Side-chain swaps in a minibinder against RepC

The target, replication initiation protein RepC from Acetobacteraceae: MLHIAPIFRQYCSSDRPAETQIIQAALYACEQLGISRHAWAQGQAVFGDYPNAVVIAAIAARTDAGEVRSPGGLLRAMISRYLSGQLALDRTLYGLAEKLKNGPTVVQ

The starting binder, a helical design of 80 residues: SGFSEAEEERLLNEMVSLSPSTIRRGARIAQEALDELRAAGKKLTKETKKAALRAVMKKKGVKLPISMDTLVVVLNMLAQ

Modelled complex:
Amino acid sequence: MLHIAPIFRQYCSSDRPAETQIIQAALYACEQLGISRHAWAQGQAVFGDYPNAVVIAAIAARTDAGEVRSPGGLLRAMISRYLSGQLALDRTLYGLAEKLKNGPTVVQ
Amino acid sequence: SGFSEAEEERLLNEMVSLSPSTIRRGARIAQEALDELRAAGKKLTKETKKAALRAVMKKKGVKLPISMDTLVVVLNMLAQ
């Protein structure tokens, strides 16, 4: 089960979704969040398919928490900051991607 | 943006095939060109963007495997 963005659960058949299922969930999330196909395409070109989907999942989670007024605006801002070197996306994306694939982090 | 919707879609698709390092190098060039345009108070048209990009690349002695139109798209993303 996806714990970061419940929207993604609608498209996943397991607790450990494949990258393709995560990408499909993110496309659906864009419709729900009002993120344009153009903004999606910009993120796809800059981040790649899977990282773009993880960024969308993060935006969805923050929107659910009431922290984001314009999800599309946030995506465009993250793209701009990434290109300018002002966003340390790699560590955040890896943590979020692990949560999406494996569910909650288990402490040993 | 200076491109039709179909043109920008094609340029974004071409961008997908570029390496992350190539995109980053392009972004650095585009950021410098944008900074120079803003400092000079010039309008951000397709023509002024291309002129600034060419000037920065010439100043640095750099060639990139990126089309000029693709560099303008990167500059637009930085400016948005």

The site is a helical surface of RepC where nonpolar A41, A45, V46, I79 and L83 lie alongside polar H38, Q42, R76, S80 and S84. All structures and binding effects here are computed, so experiments might tell a different story.

On binder helix 1, E8 hydrogen-bonds to target H38, L12 rests against target A41, Q42 and A45, and M15 meets target A45. Binder A27, on helix 2, sits against target L83. On binder helix 4, M77 nestles among target Q42, V46, I79 and L83, while L78 covers target L83 and S84 and forms a backbone hydrogen bond to target S80. The binder's terminal Q80 hydrogen-bonds to target Q42 and lies along target R76. Each design is compared with the parent sequence, meaning the best so far, and swaps always name binder residues.

The first design, M15F+V16F+E47A+L53I, ranks far lower than the start. It has no reliable placement on RepC. In the parent, binder M15 and V16 lie by target A45, while E47 and L53 on binder helix 3 make no lasting target contact. Adjacent phenylalanines may crowd helix 1 against the target, though the helix 3 swaps could also disturb the fold.

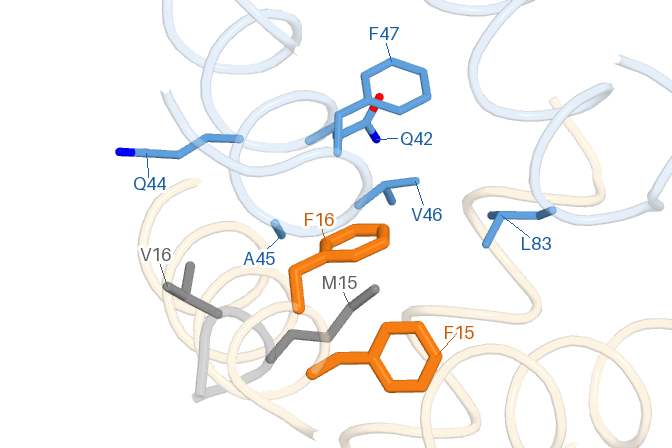
M15F and V16F on the parent's pose near target Q44, A45 and V46, with old side chains gray, new ones orange and target residues blue. Here and below, any dashes link polar atoms that lie close in one sampled model; the text counts only contacts that most of the models share.

With I23W+A27F+L78S+Q80W, predicted binding is much weaker. The binder's position becomes uncertain. Binder A27 and L78 both lean on target L83 in the parent, so a ring at 27 may collide with that leucine just as serine at 78 withdraws nonpolar cover. Tryptophan at 80 also removes the amide suited to bonding with target Q42.

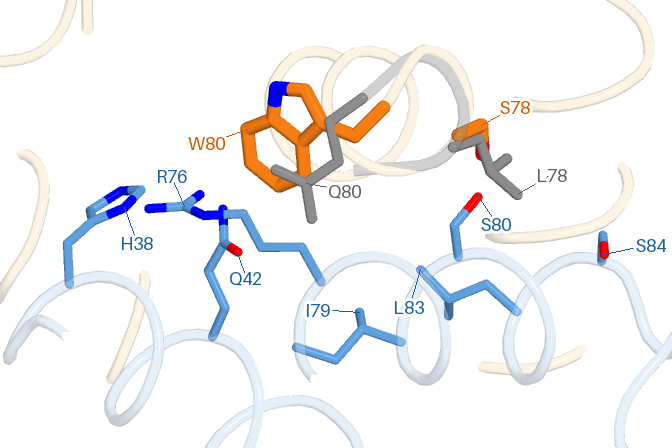
Q80W and L78S on the parent's pose, beside target Q42, R76, L83 and S84.

P20Q+K43P is favored by the calculation and becomes the parent sequence. P20, on binder helix 2, has no steady partner, but glutamine there hydrogen-bonds to target Y82 and the backbone of target V46. Binder loop position 43 makes no steady target contact before or after. The new bonds are the likelier source of the gain, although the swaps are not tested separately.

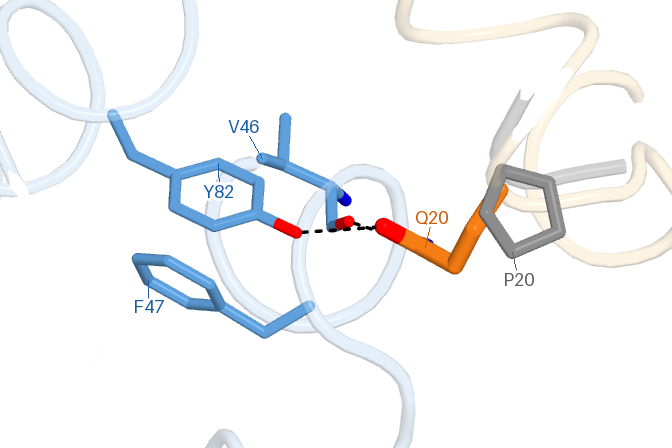
P20Q with target V46, F47 and Y82.

L12F+I23M+A27S+L78G is predicted to destabilize the complex greatly. No dependable pose emerges. Glycine at 78 deletes the side chain covering target L83 and S84 and may loosen binder helix 4. Phenylalanine at 12 may also fit poorly where leucine lies against target A41, Q42 and A45.

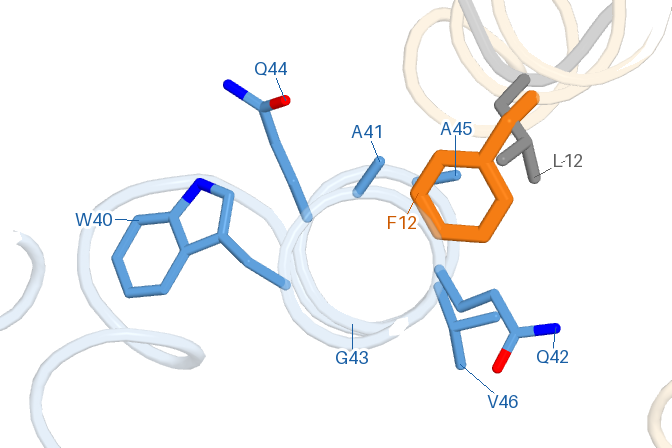
L12F on the parent's pose, facing target A41, Q42 and A45.

Q31I+Q80T ranks lower than the parent. Isoleucine at 31, on binder helix 2, makes fuller contact with target S84, and helix 1 gains packing against target A45 and V46. The short threonine, however, gives up the bond to target Q42 and the contact with target R76, and binder L78 loses its backbone bond to target S80. These losses seem to outweigh the added packing.

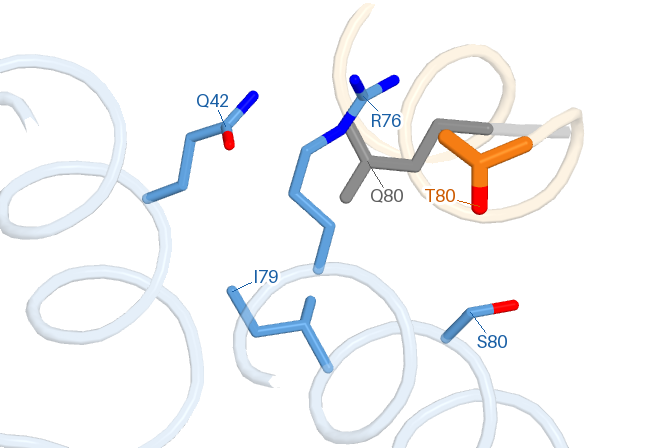
Q80T among target Q42, R76, I79 and S80.

The calculation strongly disfavors V16A+Q20N+A27N+L78F. The binding geometry is unresolved, leaving only the old contacts as a guide. Asparagine at 20 may be too short to bridge target V46 and Y82, while the swaps at 27 and 78 would confront target L83 with a polar amide and a bulky ring.

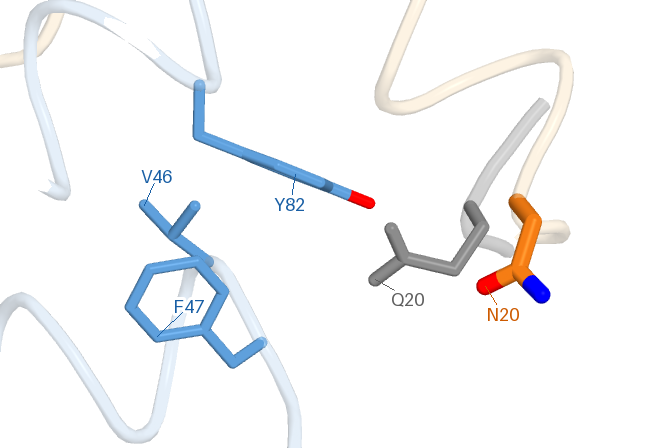
Q20N on the parent's pose, near target V46, F47 and Y82.

For M15I+A27V+M77F+L78A, predicted binding is far weaker. The binder is modelled on a different surface: its F77 lies against target I22, A25, A26, A29 and A57, and its I15 against target V54 and V55. Every swap alters a nonpolar contact with the original site, which plausibly spoils the fit there. Fresh contacts elsewhere need not mean a better complex.

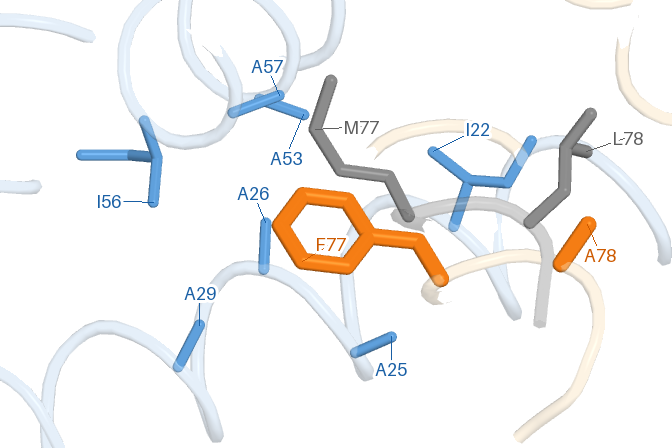
M77F and L78A near target I22, A25, A26 and A57, with the parent laid onto the variant's pose.

L12S+V74T+M77I+L78V is disfavored by the calculation. Isoleucine at 77 keeps much of methionine's packing but no longer reaches target V46, valine at 78 lets go of target S84, and serine at 12 trades target A41 and A45 for contact with H38 and a hydrogen bond to Q42. The bonds from binder Q20 to target Y82 and binder Q80 to target Q42 also disappear. Shorter side chains appear to cover this patch less well.

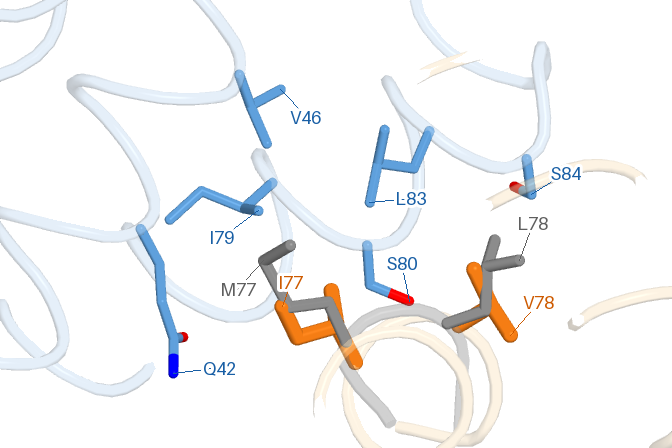
M77I and L78V with target V46, I79, L83 and S84.

With V16G+I23K+R24F+V74I, predicted binding is stronger, and all four swaps pass into the parent sequence. On binder helix 2, I23 only grazes the target, whereas lysine hydrogen-bonds to the backbone of target A45 and V46, whose carbonyl oxygens suit its amino group. Phenylalanine turns the unengaged position 24 into a nonpolar contact with target Y82 and L83. Binder M15 also extends its reach to target V46 and L83. Positions 16 and 74 make little or no contact, so the helix 2 swaps probably matter most, though neither is isolated.

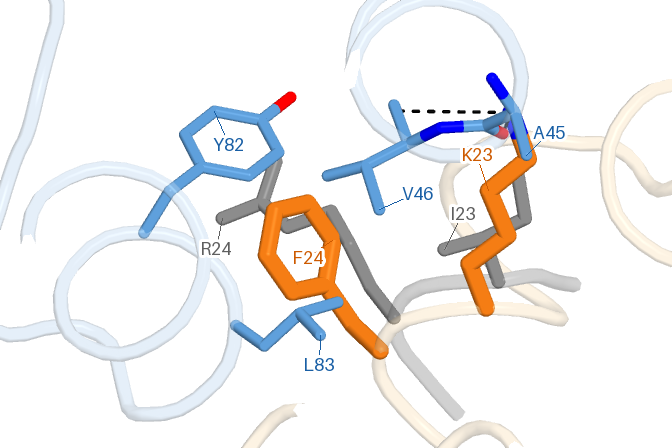
I23K and R24F with target A45, V46, Y82 and L83.

M77S+Q80E ranks far below this new parent. Glutamate at 80 forms a salt bridge with target R76, but serine at 77 merely brushes the surface that methionine covers. Binder M15 loses target V46, and binder L78 its bond to target S80. A charge pair apparently cannot repay the loss of so much nonpolar packing.

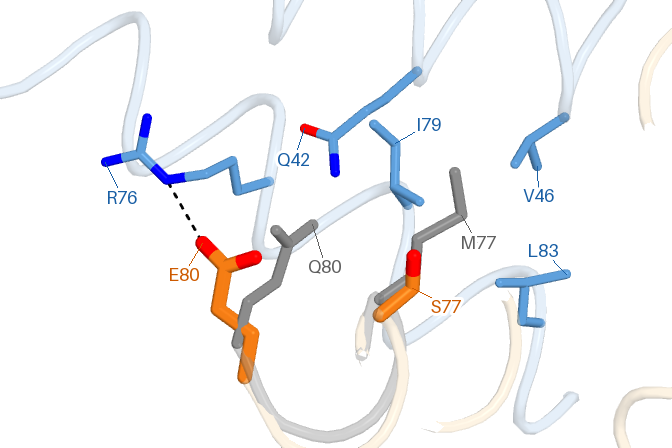
M77S and Q80E with target Q42, V46, R76, I79 and L83.

I74Y+M77E is predicted to be strongly destabilizing. The binder cannot be placed with confidence. Its I74 has no steady target contact to lose, so suspicion falls on glutamate at 77, which would bury a charge against target V46, I79 and L83. The tyrosine's bulk could contribute too.

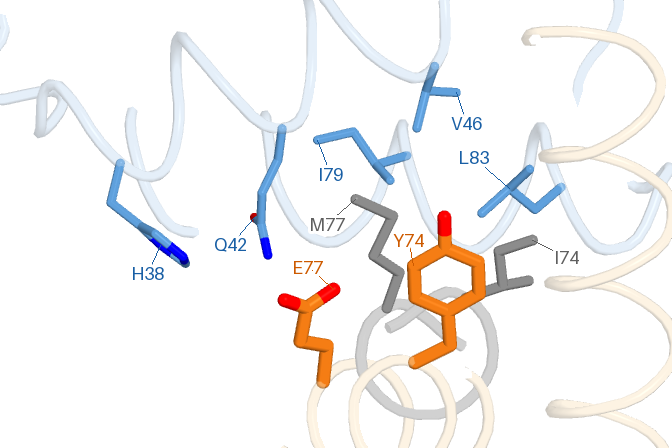
M77E and I74Y on the parent's pose, near target Q42, V46, I79 and L83.

Predicted binding for M15Y+K23W+Q31Y+L78T is much weaker. No trustworthy arrangement is found. Tryptophan at 23 lacks the flexible, amine-tipped chain that reaches the target backbone, and tyrosine at 15 may crowd target A45, V46 and L83. Threonine at 78 offers target L83 less nonpolar surface than leucine does.

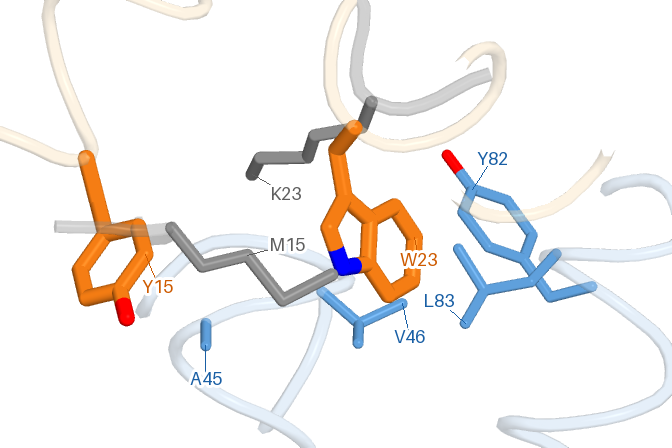
K23W and M15Y on the parent's pose, beside target A45, V46, Y82 and L83.

A27L+R28E is heavily disfavored by the calculation. Leucine at 27 still meets target L83, but binder F24 and Q31 now touch target L87, and glutamate at 28 skims target L87 and R91. Binder Q20 loses its hydrogen bonds, and binder M15 loses target L83. The larger residue at 27 may lever helix 2 out of place, though the charge reversal at 28 could share the blame.

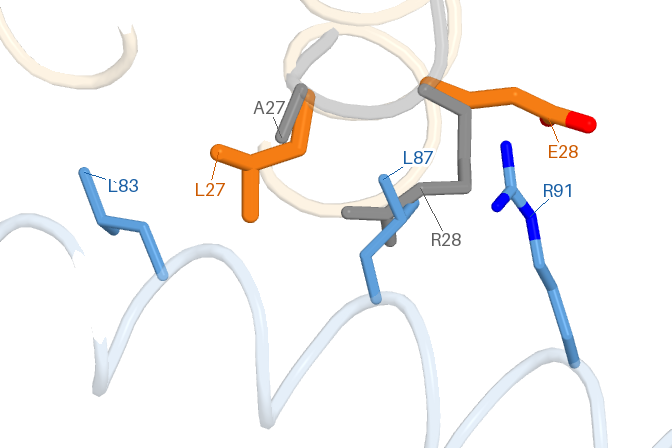
A27L and R28E near target L83, L87 and R91, with the parent laid onto the variant's pose.

Q20R+R28P+L78N+Q80K ranks much lower. Its pose is too uncertain to read. The swaps replace the glutamines bonded to target V46, Y82 and Q42, put a polar side chain against target L83, and introduce a proline that may kink binder helix 2. Any of these could be costly.

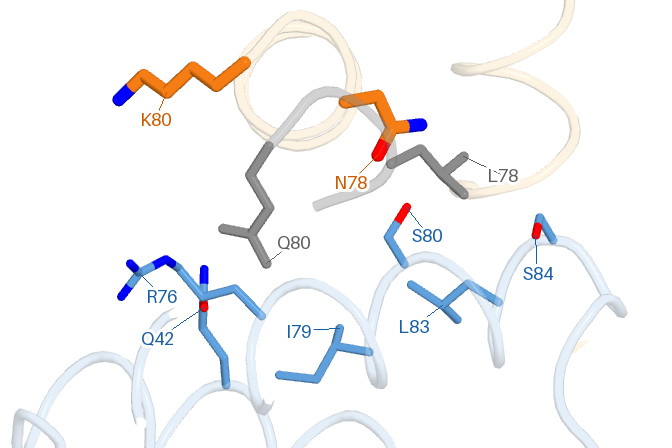
L78N and Q80K on the parent's pose, with target Q42, R76, L83 and S84.

G16V+Q80K gives far weaker predicted binding. The model settles on no clear complex. Lysine at 80 would bring a positive charge near target R76 and may forfeit the bond to target Q42. Valine at 16 is tolerated in earlier parents but might fit differently now. The contacts do not explain the size of the drop.

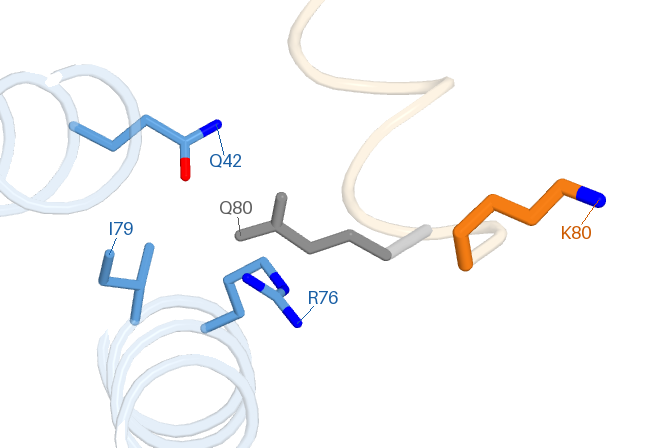
Q80K on the parent's pose, beside target Q42, R76 and I79.

L12M+A27R+M77S+L78F is predicted to destabilize the complex severely. There is no credible pose to inspect. Serine at 77 again strips away methionine's packing, and arginine at 27 would press a long, charged chain toward target L83. The effects of the swaps at 12 and 78 cannot be separated from these.

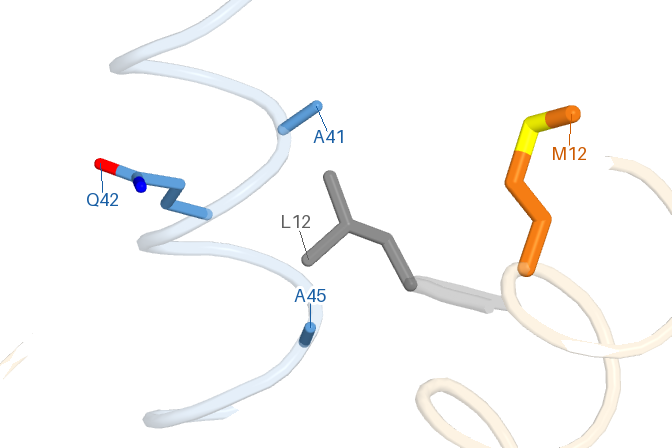
L12M on the parent's pose, against target A41, Q42 and A45.

With L12N+Q80K, predicted binding is weaker. Asparagine at 12 keeps only target A45 of leucine's partners, and lysine at 80 makes glancing contacts without the bond to target Q42. Binder E8 loses its packing against target H38, as does binder M15 against target V46 and L83, suggesting that helix 1 sits less snugly. A pose survives here, so Q80K does not invariably abolish one.

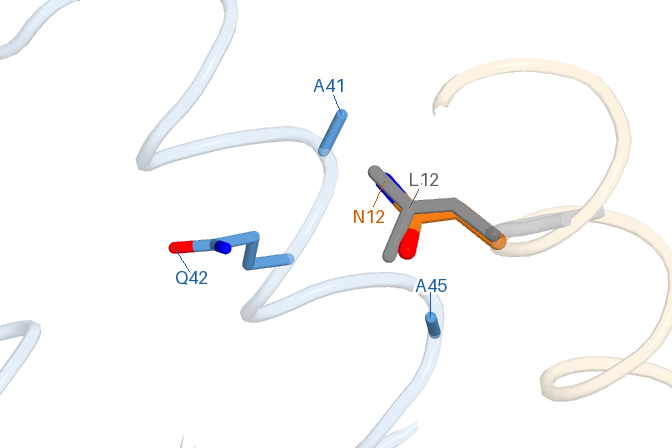
L12N with target A41, Q42 and A45.

The best design overall carries V16G+P20Q+I23K+R24F+K43P+V74I. It ranks far higher than the start, and its interface is predicted with confidence.

Its sequence: SGFSEAEEERLLNEMGSLSQSTKFRGARIAQEALDELRAAGKPLTKETKKAALRAVMKKKGVKLPISMDTLVVILNMLAQ

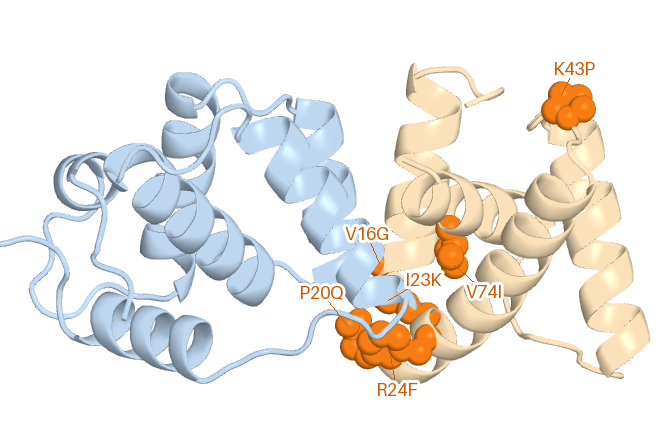
The whole final complex, with RepC pale blue, the binder pale orange and side chains that differ from the start as orange spheres.

The predictions favor a binder that covers target A45, V46, I79 and L83 with closely fitted nonpolar side chains. In this binder that means leucine at 12 and 78, flexible methionine at 15 and 77, and a small alanine at 27. Every design that changes one of these ranks lower, although always in company with other swaps.

Around that core, the calculation favors polar side chains long enough to reach their partners: binder E8 to target H38, binder Q80 to target Q42, binder Q20 to target Y82 and the V46 backbone, and binder K23 to the target backbone at A45 and V46. An aromatic ring at binder position 24 extends the packing over target Y82 and L83. Both gains accompany new contacts from little-used helix 2 positions, with the core residues retained. The predictions argue against shrinking the core side chains or making them polar or charged, adding bulk at 27, forcing aromatic rings into positions that already pack, and replacing the terminal glutamine.